A protein surface that mixes charged and greasy side chains poses a double problem: a partner must shield the nonpolar parts from water without leaving the nearby charges buried and unpaired. The site considered here, on a DUF2188 domain-containing protein from Alphaproteobacteria, is of this kind. It sets leucines among aspartates and arginines along a helix, with tyrosines and glutamates on the neighbouring strands and loops.

The target sequence, which may be one domain of the protein, is: MDGSPTKSRYYVVYDDGAWMIQCDGENSEPYMYRNDAFRDAVALAHLDGRNGRLADVIVQSEDDLFRPGWDSTRDSYPPPLVPEH

The binder is a nanobody (VHH), which starts as: QVQLVESGGGLVQAGGSLRLSCAASGRTSRIKAMGWFRQAPGKEREIVGAISLRDGSTYYADSVRGRVTISRDYAQNTVYLQMNSLKPEDTAVYYCAALRQVLGRILIDAGFADYWGQGTQVTVSS

Here is the predicted structure of the unmutated complex.
């Protein structure tokens, strides 16, 4: 074992009729839309990055496969803004 | 919708104190956290501090830690920012914001605030 910082990984998943963010075995409150869960997951990962921790977001796609969505070492913050009404 | 209205700004001498209020109205049941931001001329809007409406936990930026306190009047949907030992560099427009809380963490980035007030000017004279 070593003392290296652990990487924070946030999963945006669809389960039991709702989208949610999973991290370290904990689930967020449910989201109606994937993009809202994704934006919040990126915000959490970015905050970890400001604190010197590696972080990324993995997103469940329409085909149920998980794909990289955002990574603190390669992607810009903030993510693109989507207008709300 | 949600309206946020700040009050309590004004002119104060350095070393003085000021209490700002933020009253929330409208469809407020979904607001999980409230925060205070400030913007000095020529600078970007920055977090001052925040409070969770779910569990009462607070966050304070390092630049104000020890000099400010955020509190809540649950019965009136109002959040307060008490500022003490004010300095000329605290001069700014102060904004209240509705913030999200996810996995127990308040999202303190201004880019993810759901609603903003119109702001109240605080001016600290030397």
């Amino acid at each position: 074992m070593d003392g290296s910082p652990t990487k924070s990984r946030y999963y945006v998943v669809y389960d039991d009729g709702a989208w949610m963010i999973q991290c370290d075995g904990e689930n967020s409150e449910p989201y109606m839309y994937r993009n809202d869960a994704f934006r919040d997951a990126v915000a959490l990962a970015h905050l970890d990055g400001r604190n010197g921790r590696l972080a990324d977001v993995i997103v469940q796609s329409e085909d149920d496969l998980f794909r990289p969505g955002w990574d603190s070492t390669r992607d810009s913050y903030p993510p693109p803004l989507v207008p709300e009404h | 919708q949600v309206q946020l209205v700040e009050s309590g700004g004004g002119l104060v001498q350095a070393g003085g104190s000021l209490r700002l209020s933020c009253a929330a109205s409208g469809r407020t049941s979904r607001i999980k956290a409230m925060g205070w931001f400030r913007q000095a001329p020529g600078k970007e809007r920055e977090i001052v501090g925040a409070i969770s409406l779910r569990d009462g936990s607070t966050y304070y930026a390092d630049s104000v830690r020890g000099r400010v306190t955020i509190s809540r009047d649950y019965a009136q949907n109002t959040v307060y920012l008490q500022m003490n030992s004010l300095k000329p560099e605290d001069t700014a427009v102060y904004y209240c914001a509705a913030l999200r809380q996810v996995l127990g963490r308040i999202l303190i980035d201004a880019g993810f605030a759901d609603y903003w007030g119109q702001g109240t000017q605080v001016t600290v004279s030397s």

Residues are numbered sequentially along each chain, not by an antibody convention. Nothing here is measured by experiment; structures and binding effects alike are computational predictions.

In the starting model, the binder works mainly through its CDR3 loop. Its Val102, Leu103 and Leu107 gather around target Leu44, and its Phe112 lies against target Arg39, Ala43 and Tyr77. Salt bridges join binder Arg100 to target Asp40 and binder Arg105 to target Asp48, while Lys32 of CDR1 pairs with target Glu29.

The I108W variant of this binder is predicted to bind the target more tightly than the starting design. Ile108, in CDR3, only grazes target Leu47, whereas tryptophan rests against both Leu47 and Arg50. The broad indole ring probably reaches surface that isoleucine leaves uncovered, and it suits both a leucine and the long, flat-tipped side chain of an arginine. The substitution is carried forward.

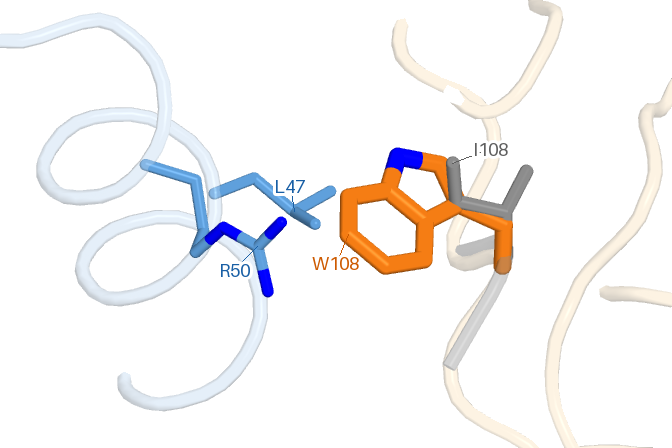
The I108W substitution beside target Leu47 and Arg50, with the old side chain in gray, the new one in orange and target residues in blue. Here and below, any dashes link polar atoms that lie close in one sampled model; some don't hold up in repeat predictions, and the text doesn't count them.

The binder bearing L107I is expected to engage the target far less tightly than the best design so far. Binder Leu107 sits on the helix against target Asp40, Ala43 and Leu44, but the mutant cannot be placed on the target with confidence. Since the two side chains are isomers, shape is the likely cause: isoleucine branches next to the backbone and may fit poorly against the helix. Leucine stays.

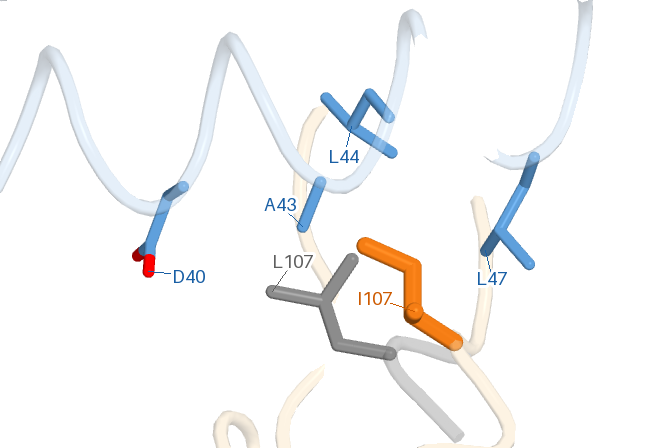
L107I, with target Asp40, Ala43, Leu44 and Leu47.

R100Y: a far worse binder, by prediction. Arg100 of CDR3 forms a salt bridge with target Asp40, and with tyrosine in its place no reliable complex emerges. Tyrosine can donate a hydrogen bond but carries no positive charge, which suggests that the ion pair matters. Arginine is retained.

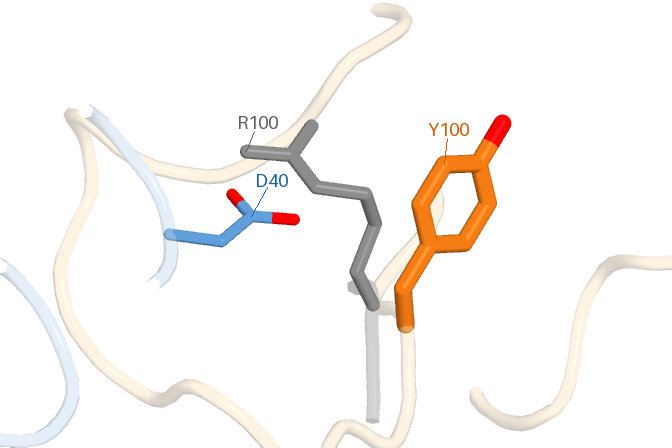
R100Y, with target Asp40.

The V102W variant is computed to bind much less tightly than the best design so far. Binder Val102 nestles against target Asp40 and Leu44, while the mutant has no well-defined binding mode. An indole is probably too large for a space that valine already fills, and the substitution is dropped.

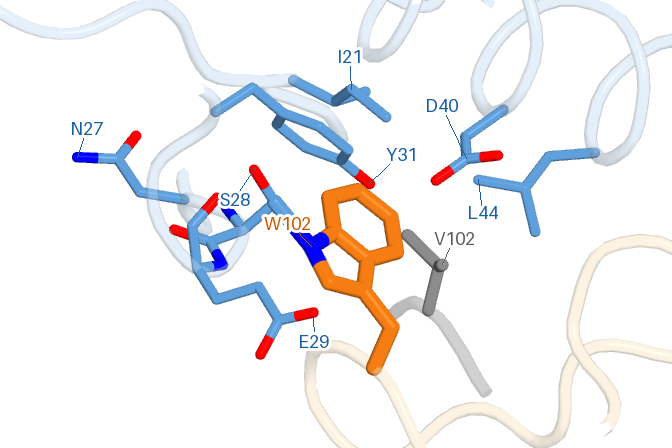
V102W, with target Ile21, Asn27, Ser28, Glu29, Tyr31, Asp40 and Leu44.

With W108L, the binder is predicted to engage the target far more weakly than the best design so far. The ring that covers target Leu47 and Arg50 is gone, and the position of the binder becomes uncertain. Lost packing may contribute, but it does not explain the size of the drop, because the starting design docks with an equally small isoleucine here. Trp108 stays.

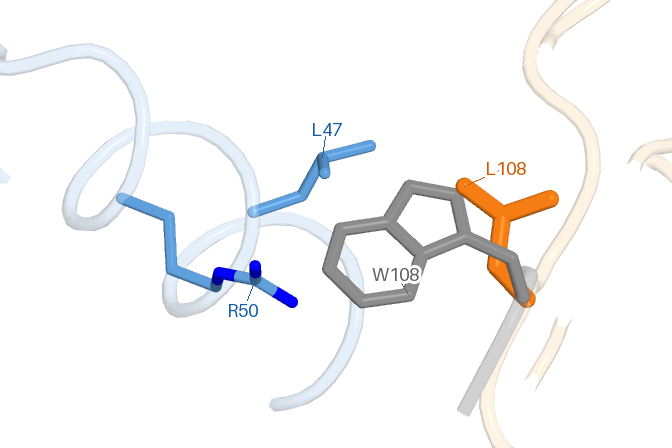
W108L, with target Leu47 and Arg50.

R105F: a much poorer binder in the model. Arg105 of CDR3 hydrogen-bonds to target Tyr10, lies along Leu44 and forms a salt bridge with Asp48. Phenylalanine could in principle supply the nonpolar contact, but it offers nothing to the hydroxyl or the carboxylate. This may be why the mutant yields no trustworthy complex, and it is set aside.

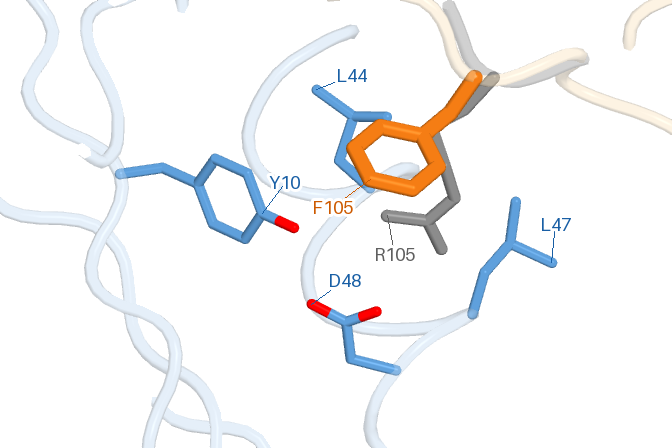
R105F, with target Tyr10, Leu44, Leu47 and Asp48.

The R105Y variant is predicted to bind far less tightly than the best design so far. It too lacks a dependable bound structure, so giving the ring a hydroxyl does not make up for arginine's contacts with target Tyr10, Leu44 and Asp48. The position seems to need a positive charge, a flexible stem or both. Arg105 is kept.

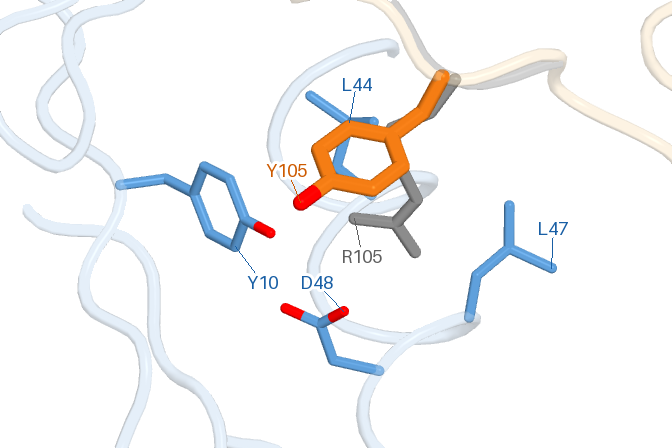
R105Y, with target Tyr10, Leu44, Leu47 and Asp48.

The binder bearing L107Y is expected to hold the target much less tightly than the best design so far. Leucine's fit against target Asp40, Ala43 and Leu44 gives way to no convincing arrangement. Taken with L107I, this points to a closely shaped seat that accepts neither different branching nor a longer ring with a polar tip. Leu107 remains.

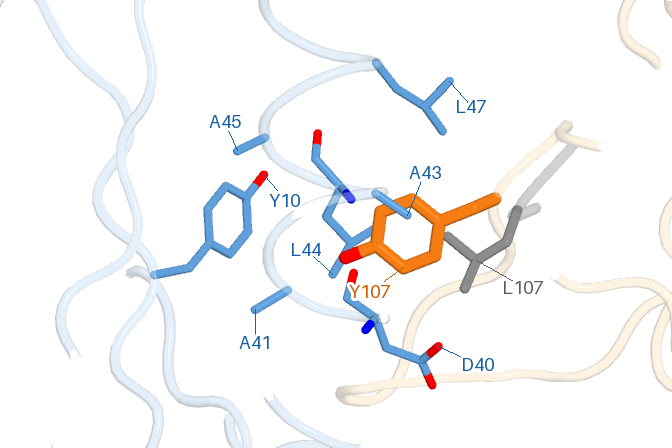
The L107Y mutant laid onto the earlier design's pose, with target Tyr10, Asp40, Ala41, Ala43, Leu44, Ala45 and Leu47.

G111N: no appreciable change in predicted binding. Gly111 of CDR3 has no lasting contact with the target, and asparagine merely brushes target Tyr77. There appears to be room for a side chain, but a small amide gains little from it. The substitution is not adopted.

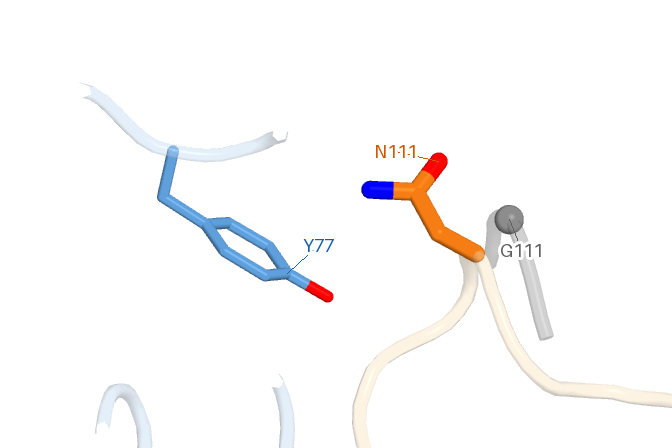
G111N, with target Tyr77.

The F112S variant is computed to bind more tightly than the best design so far. Phe112 of CDR3 lies against target Arg39, Ala43 and Tyr77, and serine trades that packing for a hydrogen bond to Tyr77. Elsewhere, binder Asp109 gains a hydrogen bond to target His46, and binder Arg100 comes to rest against target Arg39, although this brings like charges together. Removing the ring may let the loop settle more comfortably. Ser112 is carried forward with Trp108.

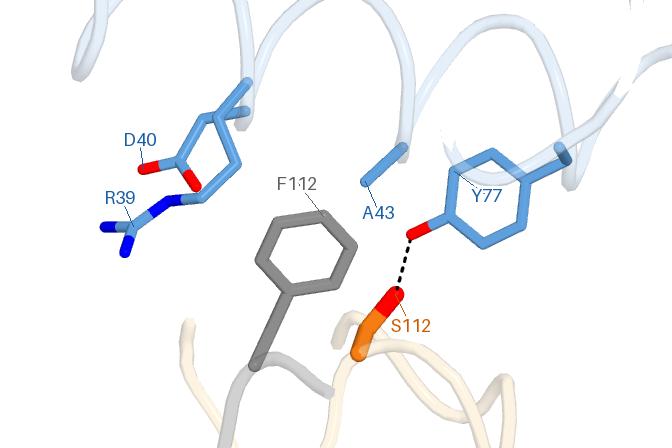
F112S, with target Arg39, Asp40, Ala43 and Tyr77.

The binder bearing G111Y is predicted to engage the target more tightly than the best design so far. Gly111 by now just reaches target Tyr77, whereas tyrosine lies against both Tyr77 and Pro78. Aromatic rings pair well with other aromatics and with proline, a plausible source of the gain. Meanwhile binder Asp109 leaves target His46 to touch and hydrogen-bond with Tyr77, and binder Arg100 no longer leans on target Arg39. Tyr111 joins the retained substitutions.

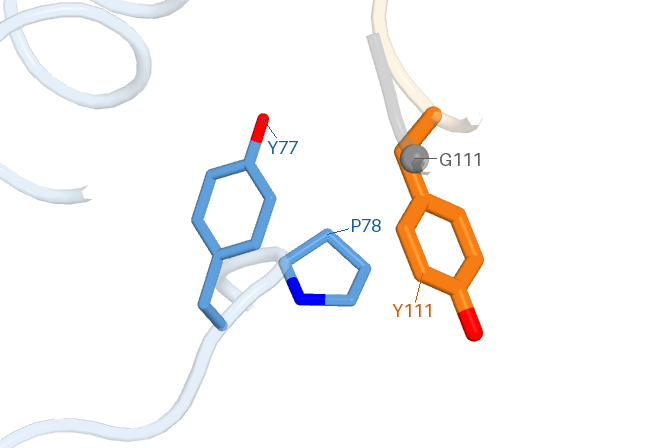
G111Y, with target Tyr77 and Pro78.

V102Y: a far weaker binder, as modelled. The compact contact of binder Val102 with target Asp40 and Leu44 is replaced by no credible docking arrangement. As with tryptophan, the likeliest reading is that a large ring does not fit. Valine stays.

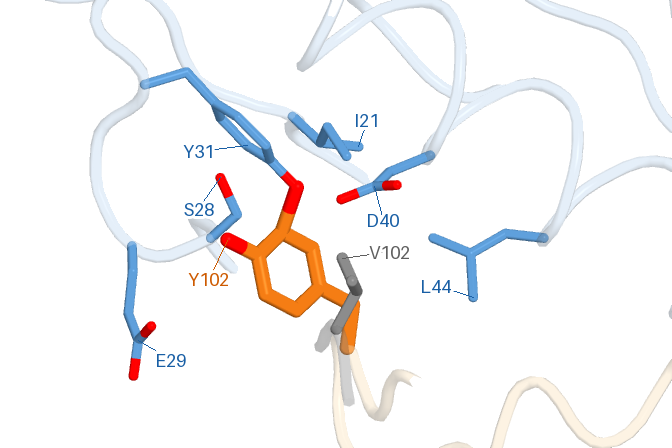
V102Y, with target Ile21, Ser28, Glu29, Tyr31, Asp40 and Leu44.

The D109T variant is expected to bind less tightly than the best design so far. At this CDR3 position, threonine keeps both the hydrogen bond and the packing that aspartate makes with target Tyr77, so the local contacts do not explain the decline. Farther away, binder Leu103 loses touch with target Ile21, though that need not be the cause. Asp109 is retained.

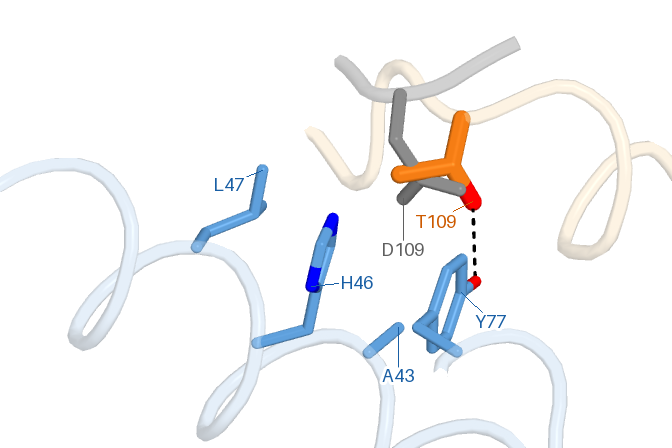
D109T, with target Ala43, His46, Leu47 and Tyr77.

With S112F, the binder is predicted to engage the target far less tightly than the best design so far. Ser112 at this stage only skims target Ala43 and Tyr77, and the restored phenylalanine presses against both, so contact alone does not account for the loss. The ring may hinder the loop arrangement that brings binder Asp109 and Tyr111 onto target Tyr77. Serine is kept, having been favored with either glycine or tyrosine beside it.

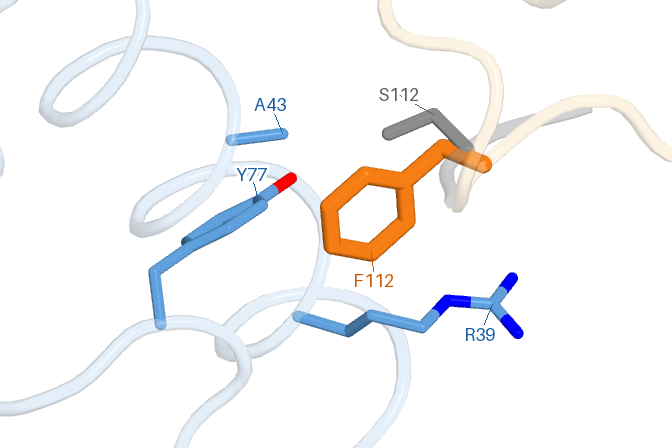
S112F, with target Arg39, Ala43 and Tyr77.

A110E: essentially no change in computed binding. Neither alanine nor glutamate makes a persistent contact with the target from this CDR3 position, so the new charge presumably stays in water. The design keeps Ala110.

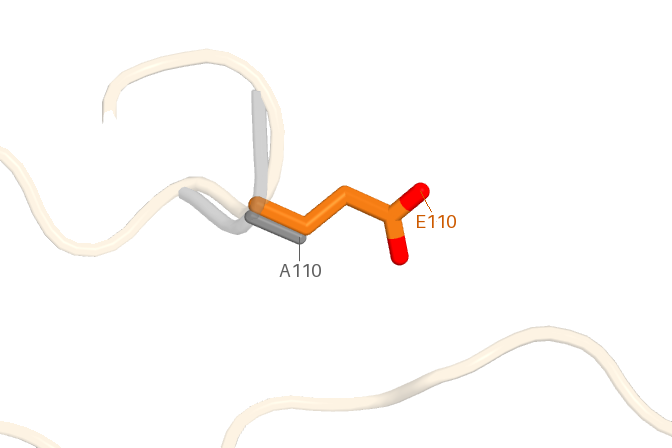
A110E, with no target residue close enough to be drawn.

The D109F variant is predicted to bind about as tightly as the best design so far. Phenylalanine gives up aspartate's hydrogen bond to target Tyr77 and spreads over Ala43, His46, Leu47, Arg50 and Tyr77. Binder Arg105 gains contact with target Leu47, while binder Leu103 parts from target Ile21. These gains and losses may roughly cancel, and the substitution is not adopted.

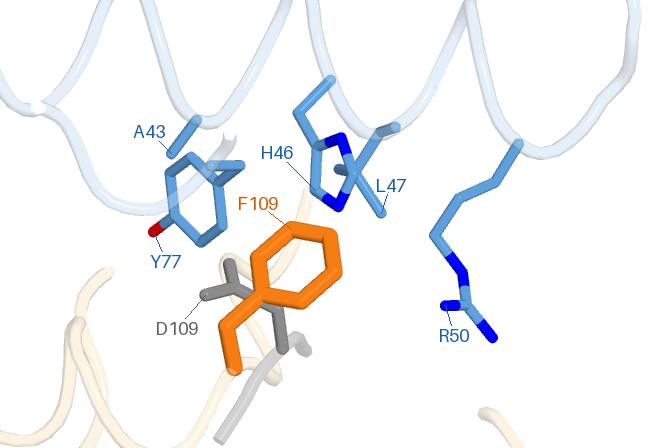
D109F, with target Ala43, His46, Leu47, Arg50 and Tyr77.

The best design overall is I108W+G111Y+F112S, which has a confidently modelled interface and is predicted to bind far better than the starting nanobody. Its sequence is: QVQLVESGGGLVQAGGSLRLSCAASGRTSRIKAMGWFRQAPGKEREIVGAISLRDGSTYYADSVRGRVTISRDYAQNTVYLQMNSLKPEDTAVYYCAALRQVLGRILWDAYSADYWGQGTQVTVSS

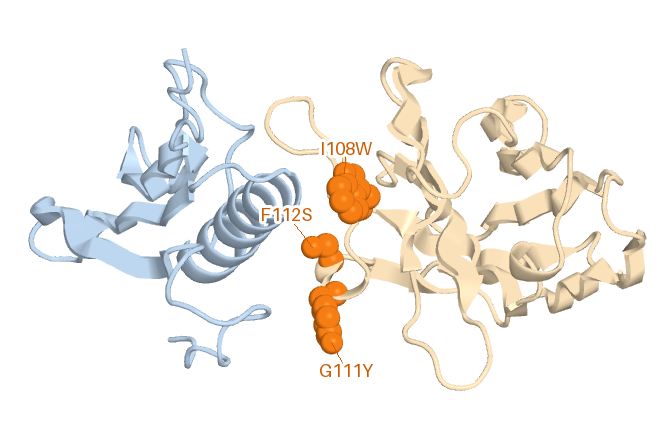
The whole final complex, with the target in pale blue, the binder in pale orange and the side chains of I108W+G111Y+F112S as orange spheres.

Against this target, the predictions favor a CDR3 that lays closely fitted aliphatic side chains on the helix and meets its acidic residues with arginines. Binder Val102 and Leu107 cover target Asp40 and Leu44, while binder Arg100 and Arg105 pair with target Asp40 and Asp48, respectively. Large aromatic rings are disfavored at all these binder positions, as is even isoleucine at 107. In the final model, binder Leu103 also lies against target Tyr10, Ile21 and the loop from Glu26 to Ser28, and binder Lys32 and Arg54 (in CDR2) form salt bridges with target Glu29, although no mutant tests these residues.

The predicted gains lie farther along CDR3: tryptophan at 108 to cover target Leu47 and Arg50, tyrosine at 111 to meet target Tyr77 and Pro78, and a small serine in place of phenylalanine at 112. Binder position 109 does about equally well with aspartate or phenylalanine but less well with threonine, and position 110 tolerates glutamate without benefit. The models thus favor adding rings where a small residue barely reaches the target, and avoiding extra bulk where the fit is already close or a charge is already paired.